# Fitting an antibody to cytochrome b-c1 complex subunit 6

How can an antibody cover exposed aromatic rings while satisfying the hydroxyls and charges among them? That is the problem posed by this largely helical site on cytochrome b-c1 complex subunit 6 from Musaceae, the banana family. All structures here, and all verdicts on binding, are computed rather than measured.

Target: MADEEPVDPKQYLEETCKPKCVRPLRAYQACVERIKGDETGHKHCTGQYFDYWKCVDDCVALKLFVKLK

Starting antibody Fv: VH: QVQLKESGPGLVAPSQSLSITCTVSGFSLTGYALNWVRQPPEKGLEWLGMIFDFGEISYNSALKSRLSITKDNSKSQVFLKMNSLQTDDTARYYCAMISSSLTAAYWGQGTLVTVSA VL: NIMMTQSPSSLAVSAGEKVTMSCKSSQSLLGSFSKGNFLAWYQQKPGQSPKLLIYWGSTRASGVPDRFTGSGSGTDFTLTINSVQTEDLAVYYCHQLYDGATFGGGTKLEIK

Predicted starting complex, target first:
């Protein structure tokens, strides 16, 4: 049967990697909570968002490289 | 592969609102942040705001009171609305899709919006 | 707001020369978890949309020639073009994505 990926391999690996990135995810979520109600627009969570995704993408890149060996 | 196309009104009278649509084709919005950026004639790039795939929106603080960014995932479209236009809002308006890992960026060709009486 | 300051505002060089331009931010762009610099460089040729050259401070984007090098960390970043070609005539912008997503004012490169 399907030992083939049922979805995009990148997307599958991303879901596998997300649990390894809990700390930056929690930092992002905490940032979002901290800036709730900020009407000034001076507060942003862009760095925390991209910090999380870099964690995920580094994990995906490692796992994808291993699959290509 | 990824294509972005801005569609806007071209000419707008002062004090009126601007609405621009960015249509994205060839990709899912998952894992991407969509940015709105403008460039007045012969001037630099000015970031307006971004919408994340989580749905959070971040605006340039100087413009936040006049801006609204929304999206429609079923149509792969992102919308920019700007109120109370003045002549110094004349610019080329771009949408730009940046991978959430910051490793790739795709820009539309931009749409010129001229604010003139 | 993170202020991004680029220098010089413009310069002109002969083809084959080495060019260095500076981008400084008012606060560190180094991520707490990623340890990466949230700094990109863009090239905008006349009449064109911006094109990503460098991401994470120093990594070349796909298809970008080896003559483009990004360096620096924290608050001080440099874009170097090791042997300028005539097609490199453009304005170069730095772009931070740590707090908001502001651009520097740009450095205009002309070829004599």

Numbering runs sequentially along each chain. Antibody residues are marked heavy or light, and unmarked residues are the target's. Each design is built from and compared with the reference, the best design so far, which is initially the starting antibody.

## The face around Phe50 and Asp51

Design 1. Is heavy L102Y with light G31K beneficial, detrimental or neutral?

Prediction: Neutral, so the reference stays. Heavy Leu102 lies against Phe50, whereas the tyrosine meets Asp57 instead. Light Lys31 reaches Gly47 and Asp51, which the glycine hardly did, but light Ser32 and Phe33 lose backbone hydrogen bonds to Asp51. Gains and losses may cancel.

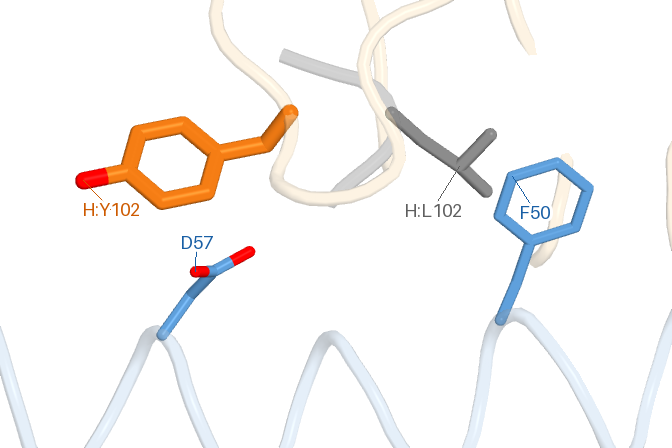
Heavy L102Y near Phe50 and Asp57, with the old side chain gray, the new one orange and target residues blue. Each close-up shows one of several predicted models, with close polar atoms joined by dashes; some don't hold up in repeat predictions, and the text doesn't count them.

Design 2. How do heavy S100P and light D99H change binding?

Prediction: They boost it, and this becomes the reference. Proline keeps the serine's contact with Trp53 and may stiffen CDR-H3. Light His99 only grazes His44, where the aspartate rested. Tyr49 gains a hydrogen bond from the heavy Gly31 backbone and loses one from heavy Asp53. Neither edit can be credited alone.

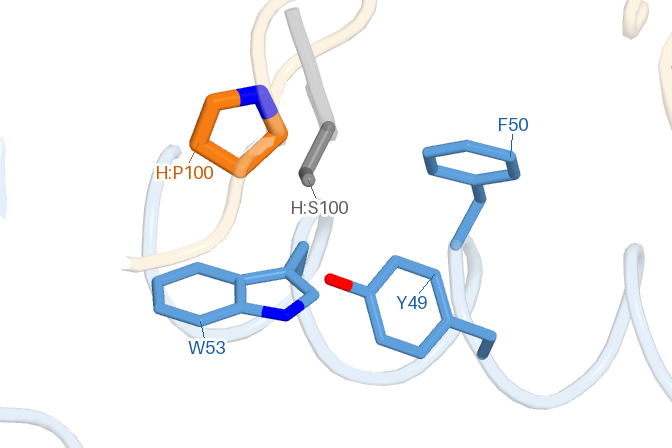
Heavy S100P beside Tyr49, Phe50 and Trp53.

Design 3. Could heavy E56D with light F33Y raise affinity?

Prediction: No, it likely stays level, and the reference stands. The shorter acid in CDR-H2 still hydrogen-bonds to Tyr28 and touches Val32. In CDR-L1, the tyrosine keeps Pro24 and Asp51 but exchanges Arg23 and Ala27 for Cys55. Each edit largely preserves the original chemistry.

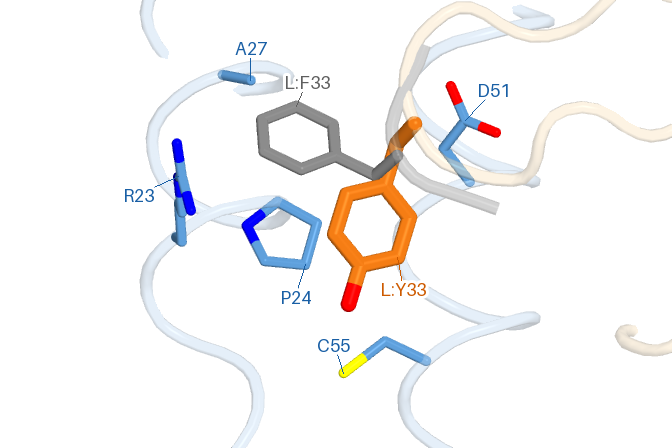
Light F33Y with Arg23, Pro24, Ala27, Asp51 and Cys55.

Design 4. Would you expect light S34T and L97I to help engage the target?

Prediction: No, engagement seems unaffected, and neither is kept. Threonine retains the serine's hydrogen bonds to Asp51 and adds contact with Cys55. Isoleucine settles against Phe50, which the leucine only brushed. The extra packing brings no evident benefit.

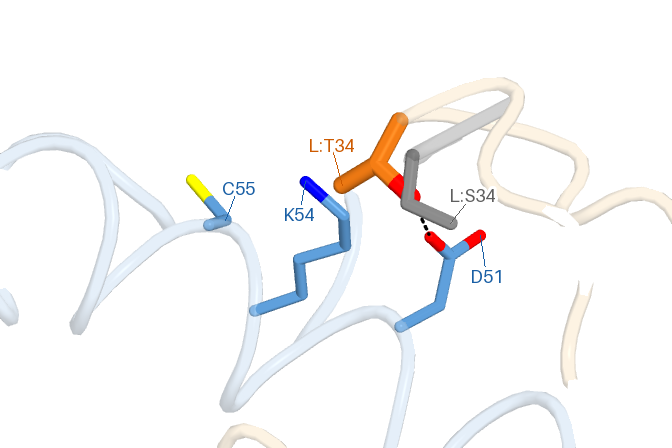
Light S34T with Asp51, Lys54 and Cys55.

Design 5. Is the antibody improved by heavy F54M and L102I?

Prediction: It appears not; little changes, and the reference holds. Methionine keeps the phenylalanine's contacts with Tyr28 and Tyr52 but loses Tyr49, while isoleucine replaces leucine against Phe50. Both positions seem to accept another sizeable nonpolar side chain.

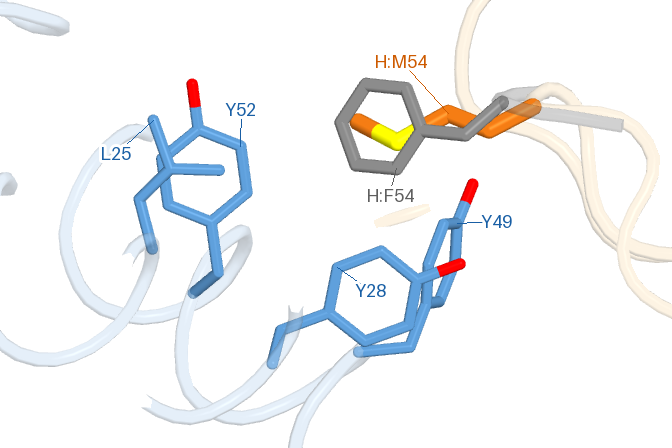
Heavy F54M with Leu25, Tyr28, Tyr49 and Tyr52.

Design 6. Will the target be bound less tightly after heavy P100V and light S34G?

Prediction: No, about equally tightly; the reference stays. Valine covers Trp53 as proline did and adds Tyr49. Glycine gives up the serine's hydrogen bonds to Asp51 and its contact with Lys54. Either these are dispensable or the valine compensates.

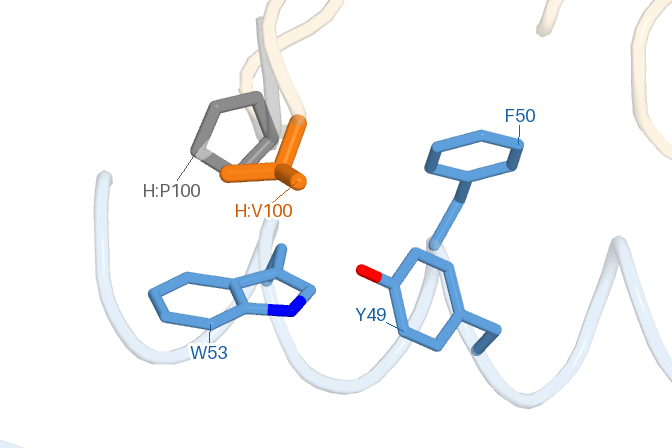
Heavy P100V beside Tyr49, Phe50 and Trp53.

## Tyr28 and the neighboring Thr46 and Gly47

Design 7. Which label suits heavy Y32I with heavy E56W: beneficial, detrimental or neutral?

Prediction: Detrimental, so both are dropped. Heavy position 32 only skims Tyr49 before and after. Tryptophan lies against Val32 and Ile35 but forfeits the glutamate's hydrogen bond to Tyr28, and heavy Phe52 also loses touch with Tyr28. Added nonpolar surface may be a poor substitute for that bond.

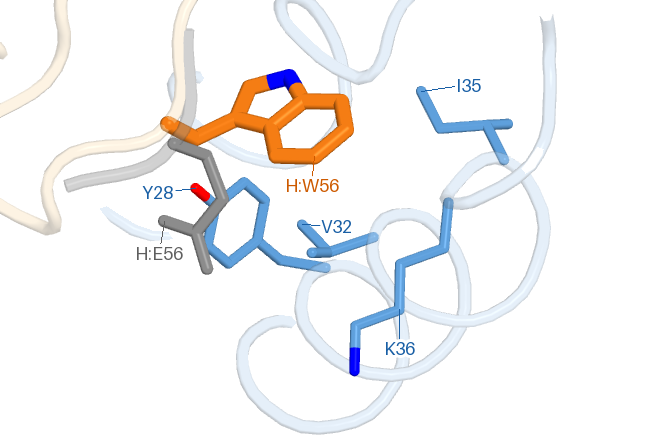
Heavy E56W with Tyr28, Val32, Ile35 and Lys36.

Design 8. What do heavy E56A and L102M do to binding?

Prediction: They erode it, and the reference holds. Methionine still meets Phe50, but alanine cannot hydrogen-bond to Tyr28 and scarcely reaches Val32. Together with designs 3 and 7, this suggests that the Tyr28 hydroxyl wants a polar partner, although the accompanying edits could contribute.

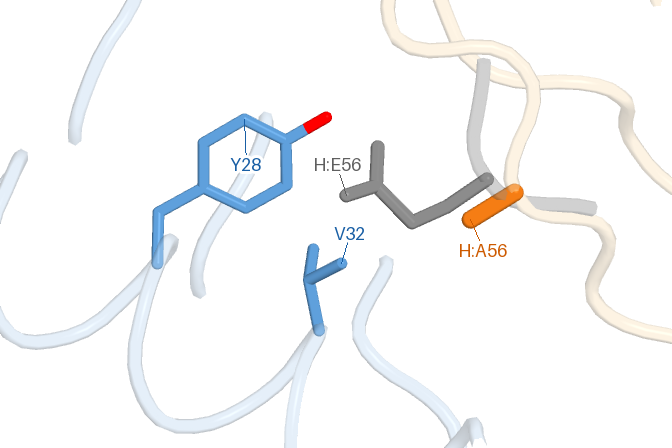
Heavy E56A with Tyr28 and Val32.

Design 9. Could heavy L102I with light Y98F strengthen binding?

Prediction: No, binding likely stays level, and neither is kept. Isoleucine again takes the leucine's place on Phe50. Light position 98 in CDR-L3 bonds to Gly47 backbone to backbone, so removing its hydroxyl leaves that link intact.

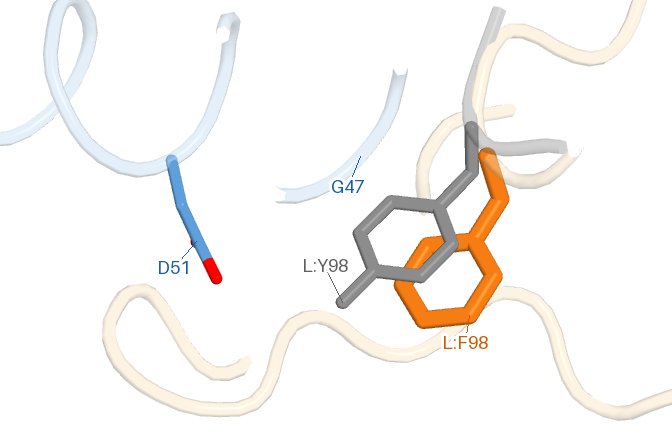
Light Y98F with Gly47 and Asp51.

Design 10. Should heavy F52D and T103S help the antibody engage the target?

Prediction: Yes, they should, and this becomes the reference. Heavy Phe52 rested against Tyr28, Cys45, Thr46 and Tyr49. Aspartate keeps only the Tyr49 packing but takes over from heavy Glu56 in hydrogen-bonding to Tyr28, while heavy Asp53 regains its side-chain bond to Tyr49. Better pairing of the tyrosine hydroxyls may explain the gain. Heavy position 103 makes no steady contact either way, though an indirect effect remains possible.

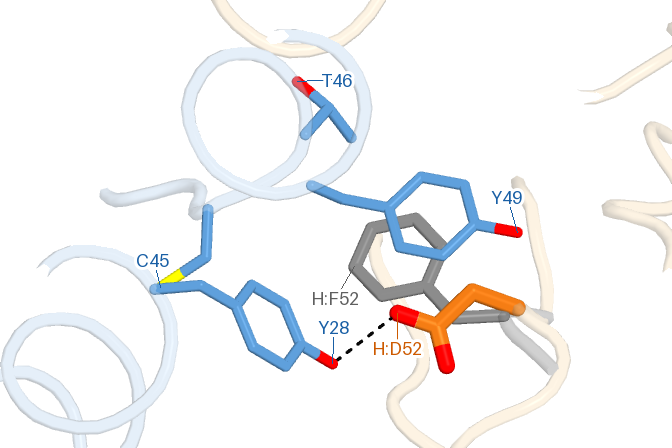
Heavy F52D with Tyr28, Cys45, Thr46 and Tyr49.

Design 11. Do heavy S58T and light H99F make a better binder?

Prediction: It appears not; binding worsens, and both are dropped. Threonine presses against His44 and Thr46, which the serine only grazed. Light position 99 stays at the fringe of those residues with either ring. The contacts do not explain the decline.

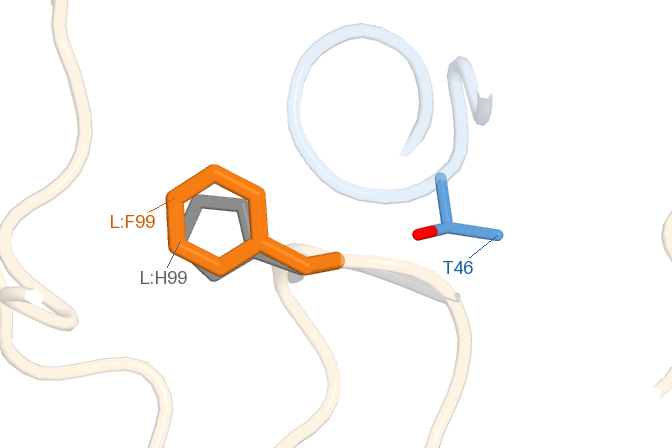
Light H99F near Thr46.

## The Tyr49 to Trp53 patch and its borders

Design 12. Will binding be looser after heavy A33V and D53T?

Prediction: No, tighter, and this becomes the reference. Valine in CDR-H1 extends the alanine's contact with Phe50 to include Tyr49. Threonine keeps the aspartate's packing and hydrogen bond with Tyr49 and adds a backbone bond, while heavy Pro100 now touches that ring too. The pair plausibly encloses Tyr49 more snugly.

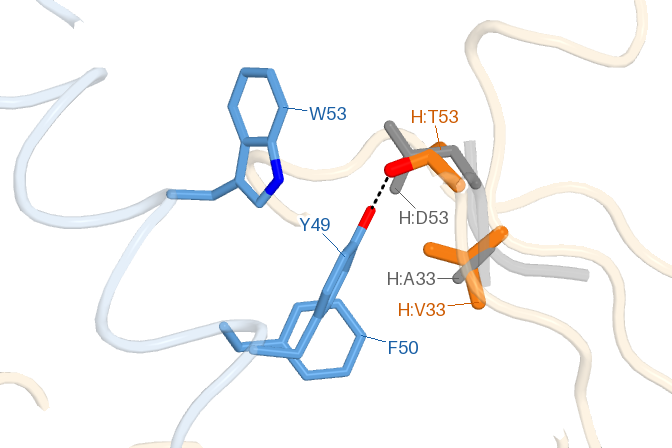
Heavy D53T and A33V with Tyr49, Phe50 and Trp53.

Design 13. Are heavy V33W and P100F together beneficial, detrimental or neutral?

Prediction: Strongly detrimental; the reference stays. Tryptophan reaches the same Tyr49 and Phe50 as valine. Phenylalanine keeps the proline's contact with Trp53, but both it and heavy Thr53 cease to pack against Tyr49. Large rings may crowd a patch that compact side chains already fill.

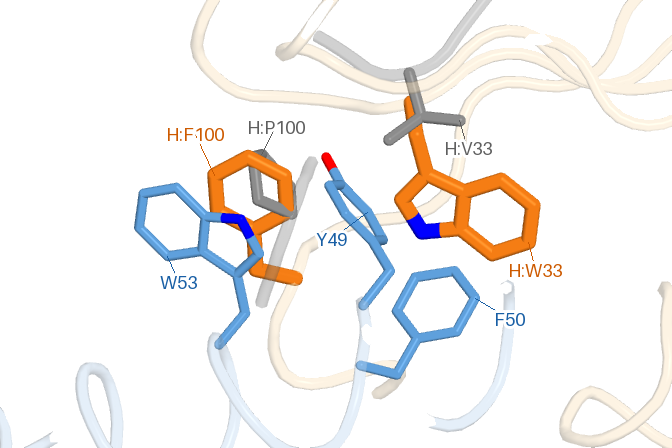
Heavy P100F and V33W with Tyr49, Phe50 and Trp53.

Design 14. What effect do heavy L102Y and light W56F have on binding?

Prediction: They leave it about as it is, and neither is kept. The smaller ring in CDR-L2 still lies against Lys54. Tyrosine loses the leucine's contact with Phe50 and finds no steady replacement. As in design 1, that contact seems dispensable.

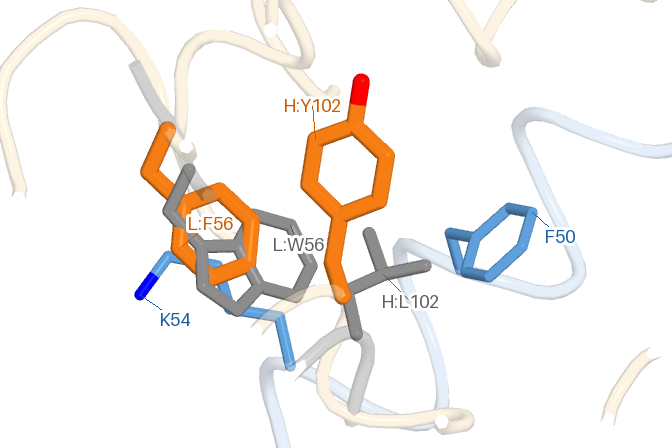
Light W56F and heavy L102Y with Phe50 and Lys54.

Design 15. Could light F33V and S34D boost affinity?

Prediction: No, it likely stays level, so the reference stands. Valine keeps Pro24 and Asp51 but loses Arg23 and Ala27. Aspartate trades the serine's Asp51 bonds for one to the Cys55 backbone and sits near the like-charged Asp58. A new hydrogen bond from light Ser32 to Asp51 may offset these costs.

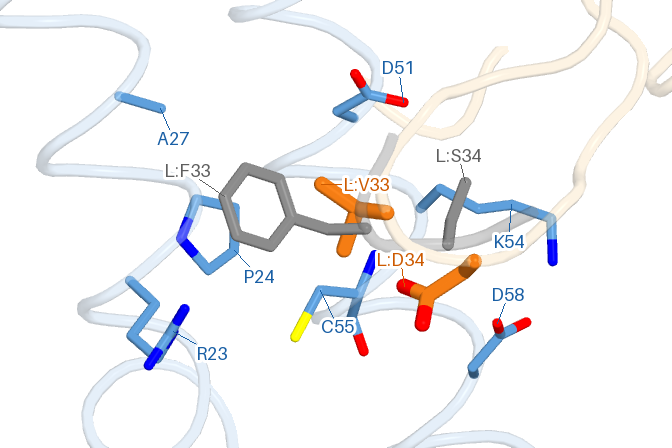
Light F33V and S34D with Arg23, Pro24, Ala27, Asp51, Lys54, Cys55 and Asp58.

Design 16. Would you expect heavy S58Y and light F38H to aid engagement?

Prediction: No, it seems unaffected, and neither is kept. Tyrosine spreads over His44, Cys45 and Thr46, far beyond the serine's reach. Histidine exchanges the phenylalanine's Phe50 contact for hydrogen bonds to Asp51 and the Gly47 backbone, while light Phe33 and Ser34 lose backbone bonds to Asp51. This looks like an even trade.

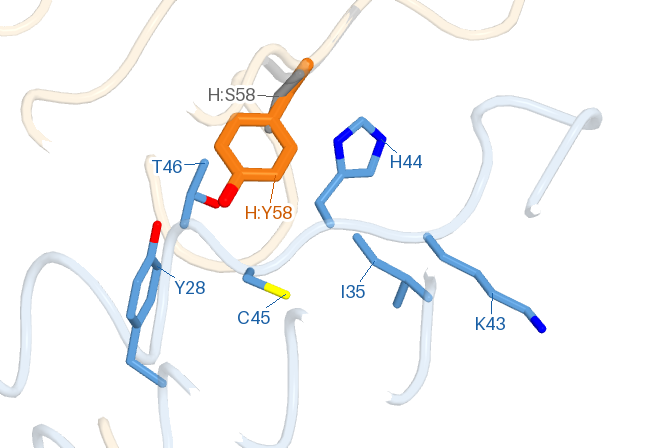
Heavy S58Y with Tyr28, Ile35, Lys43, His44, Cys45 and Thr46.

Design 17. Is the antibody improved by heavy F54V and P100I?

Prediction: It appears not; binding worsens, and the reference holds. Isoleucine keeps the proline's contacts with Tyr49 and Trp53. Valine loses the phenylalanine's Tyr49 and Tyr52 contacts and hardly reaches Tyr28. Since the longer methionine is tolerated there in design 5, lost reach is a plausible cause.

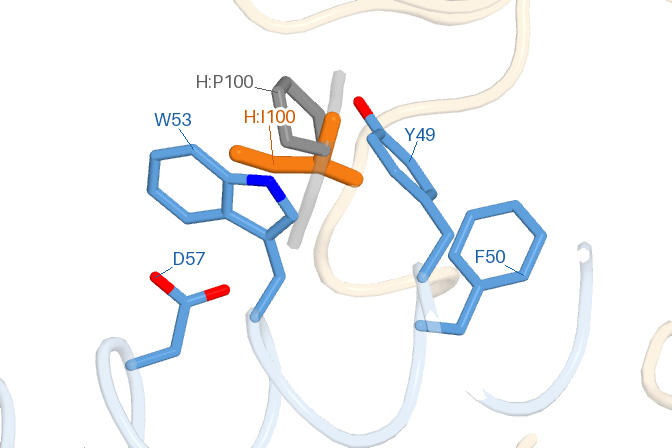
Heavy P100I with Tyr49, Phe50, Trp53 and Asp57.

## The whole interface

Design 12 is the best overall. It carries heavy A33V, F52D, D53T, S100P and T103S with light D99H, and is predicted to bind far better than the starting antibody, with a confidently modelled interface.

Final sequence: VH: QVQLKESGPGLVAPSQSLSITCTVSGFSLTGYVLNWVRQPPEKGLEWLGMIDTFGEISYNSALKSRLSITKDNSKSQVFLKMNSLQTDDTARYYCAMISPSLSAAYWGQGTLVTVSA VL: NIMMTQSPSSLAVSAGEKVTMSCKSSQSLLGSFSKGNFLAWYQQKPGQSPKLLIYWGSTRASGVPDRFTGSGSGTDFTLTINSVQTEDLAVYYCHQLYHGATFGGGTKLEIK

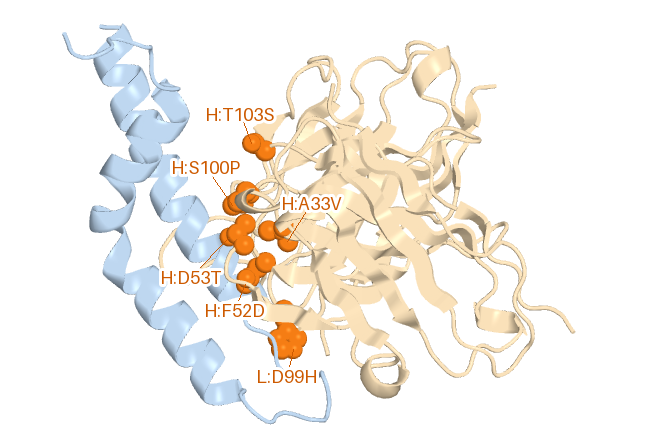
The final complex, with the target pale blue, the antibody pale orange and side chains that differ from the start as orange spheres.

What does this target want? The predictions favor compact side chains around Tyr49, Phe50 and Trp53, as in heavy Val33 and Pro100, and polar partners for the tyrosines, as in heavy Asp52 for Tyr28 and heavy Thr53 for Tyr49. They also favor a long or aromatic nonpolar residue at heavy position 54, spanning Tyr28 and Tyr52.

The light chain holds Asp51 through CDR-L1, and Thr46 and Gly47 through the CDR-L3 backbone. Light positions 33, 34 and 98 tolerate other side chains, as does heavy position 102.

Because the edits come in pairs, the cautions are inferences. The predictions argue against large rings at heavy positions 33 and 100 together, a short side chain at heavy 54, leaving Tyr28 without a hydrogen-bond partner, and combining heavy Thr58 with light Phe99.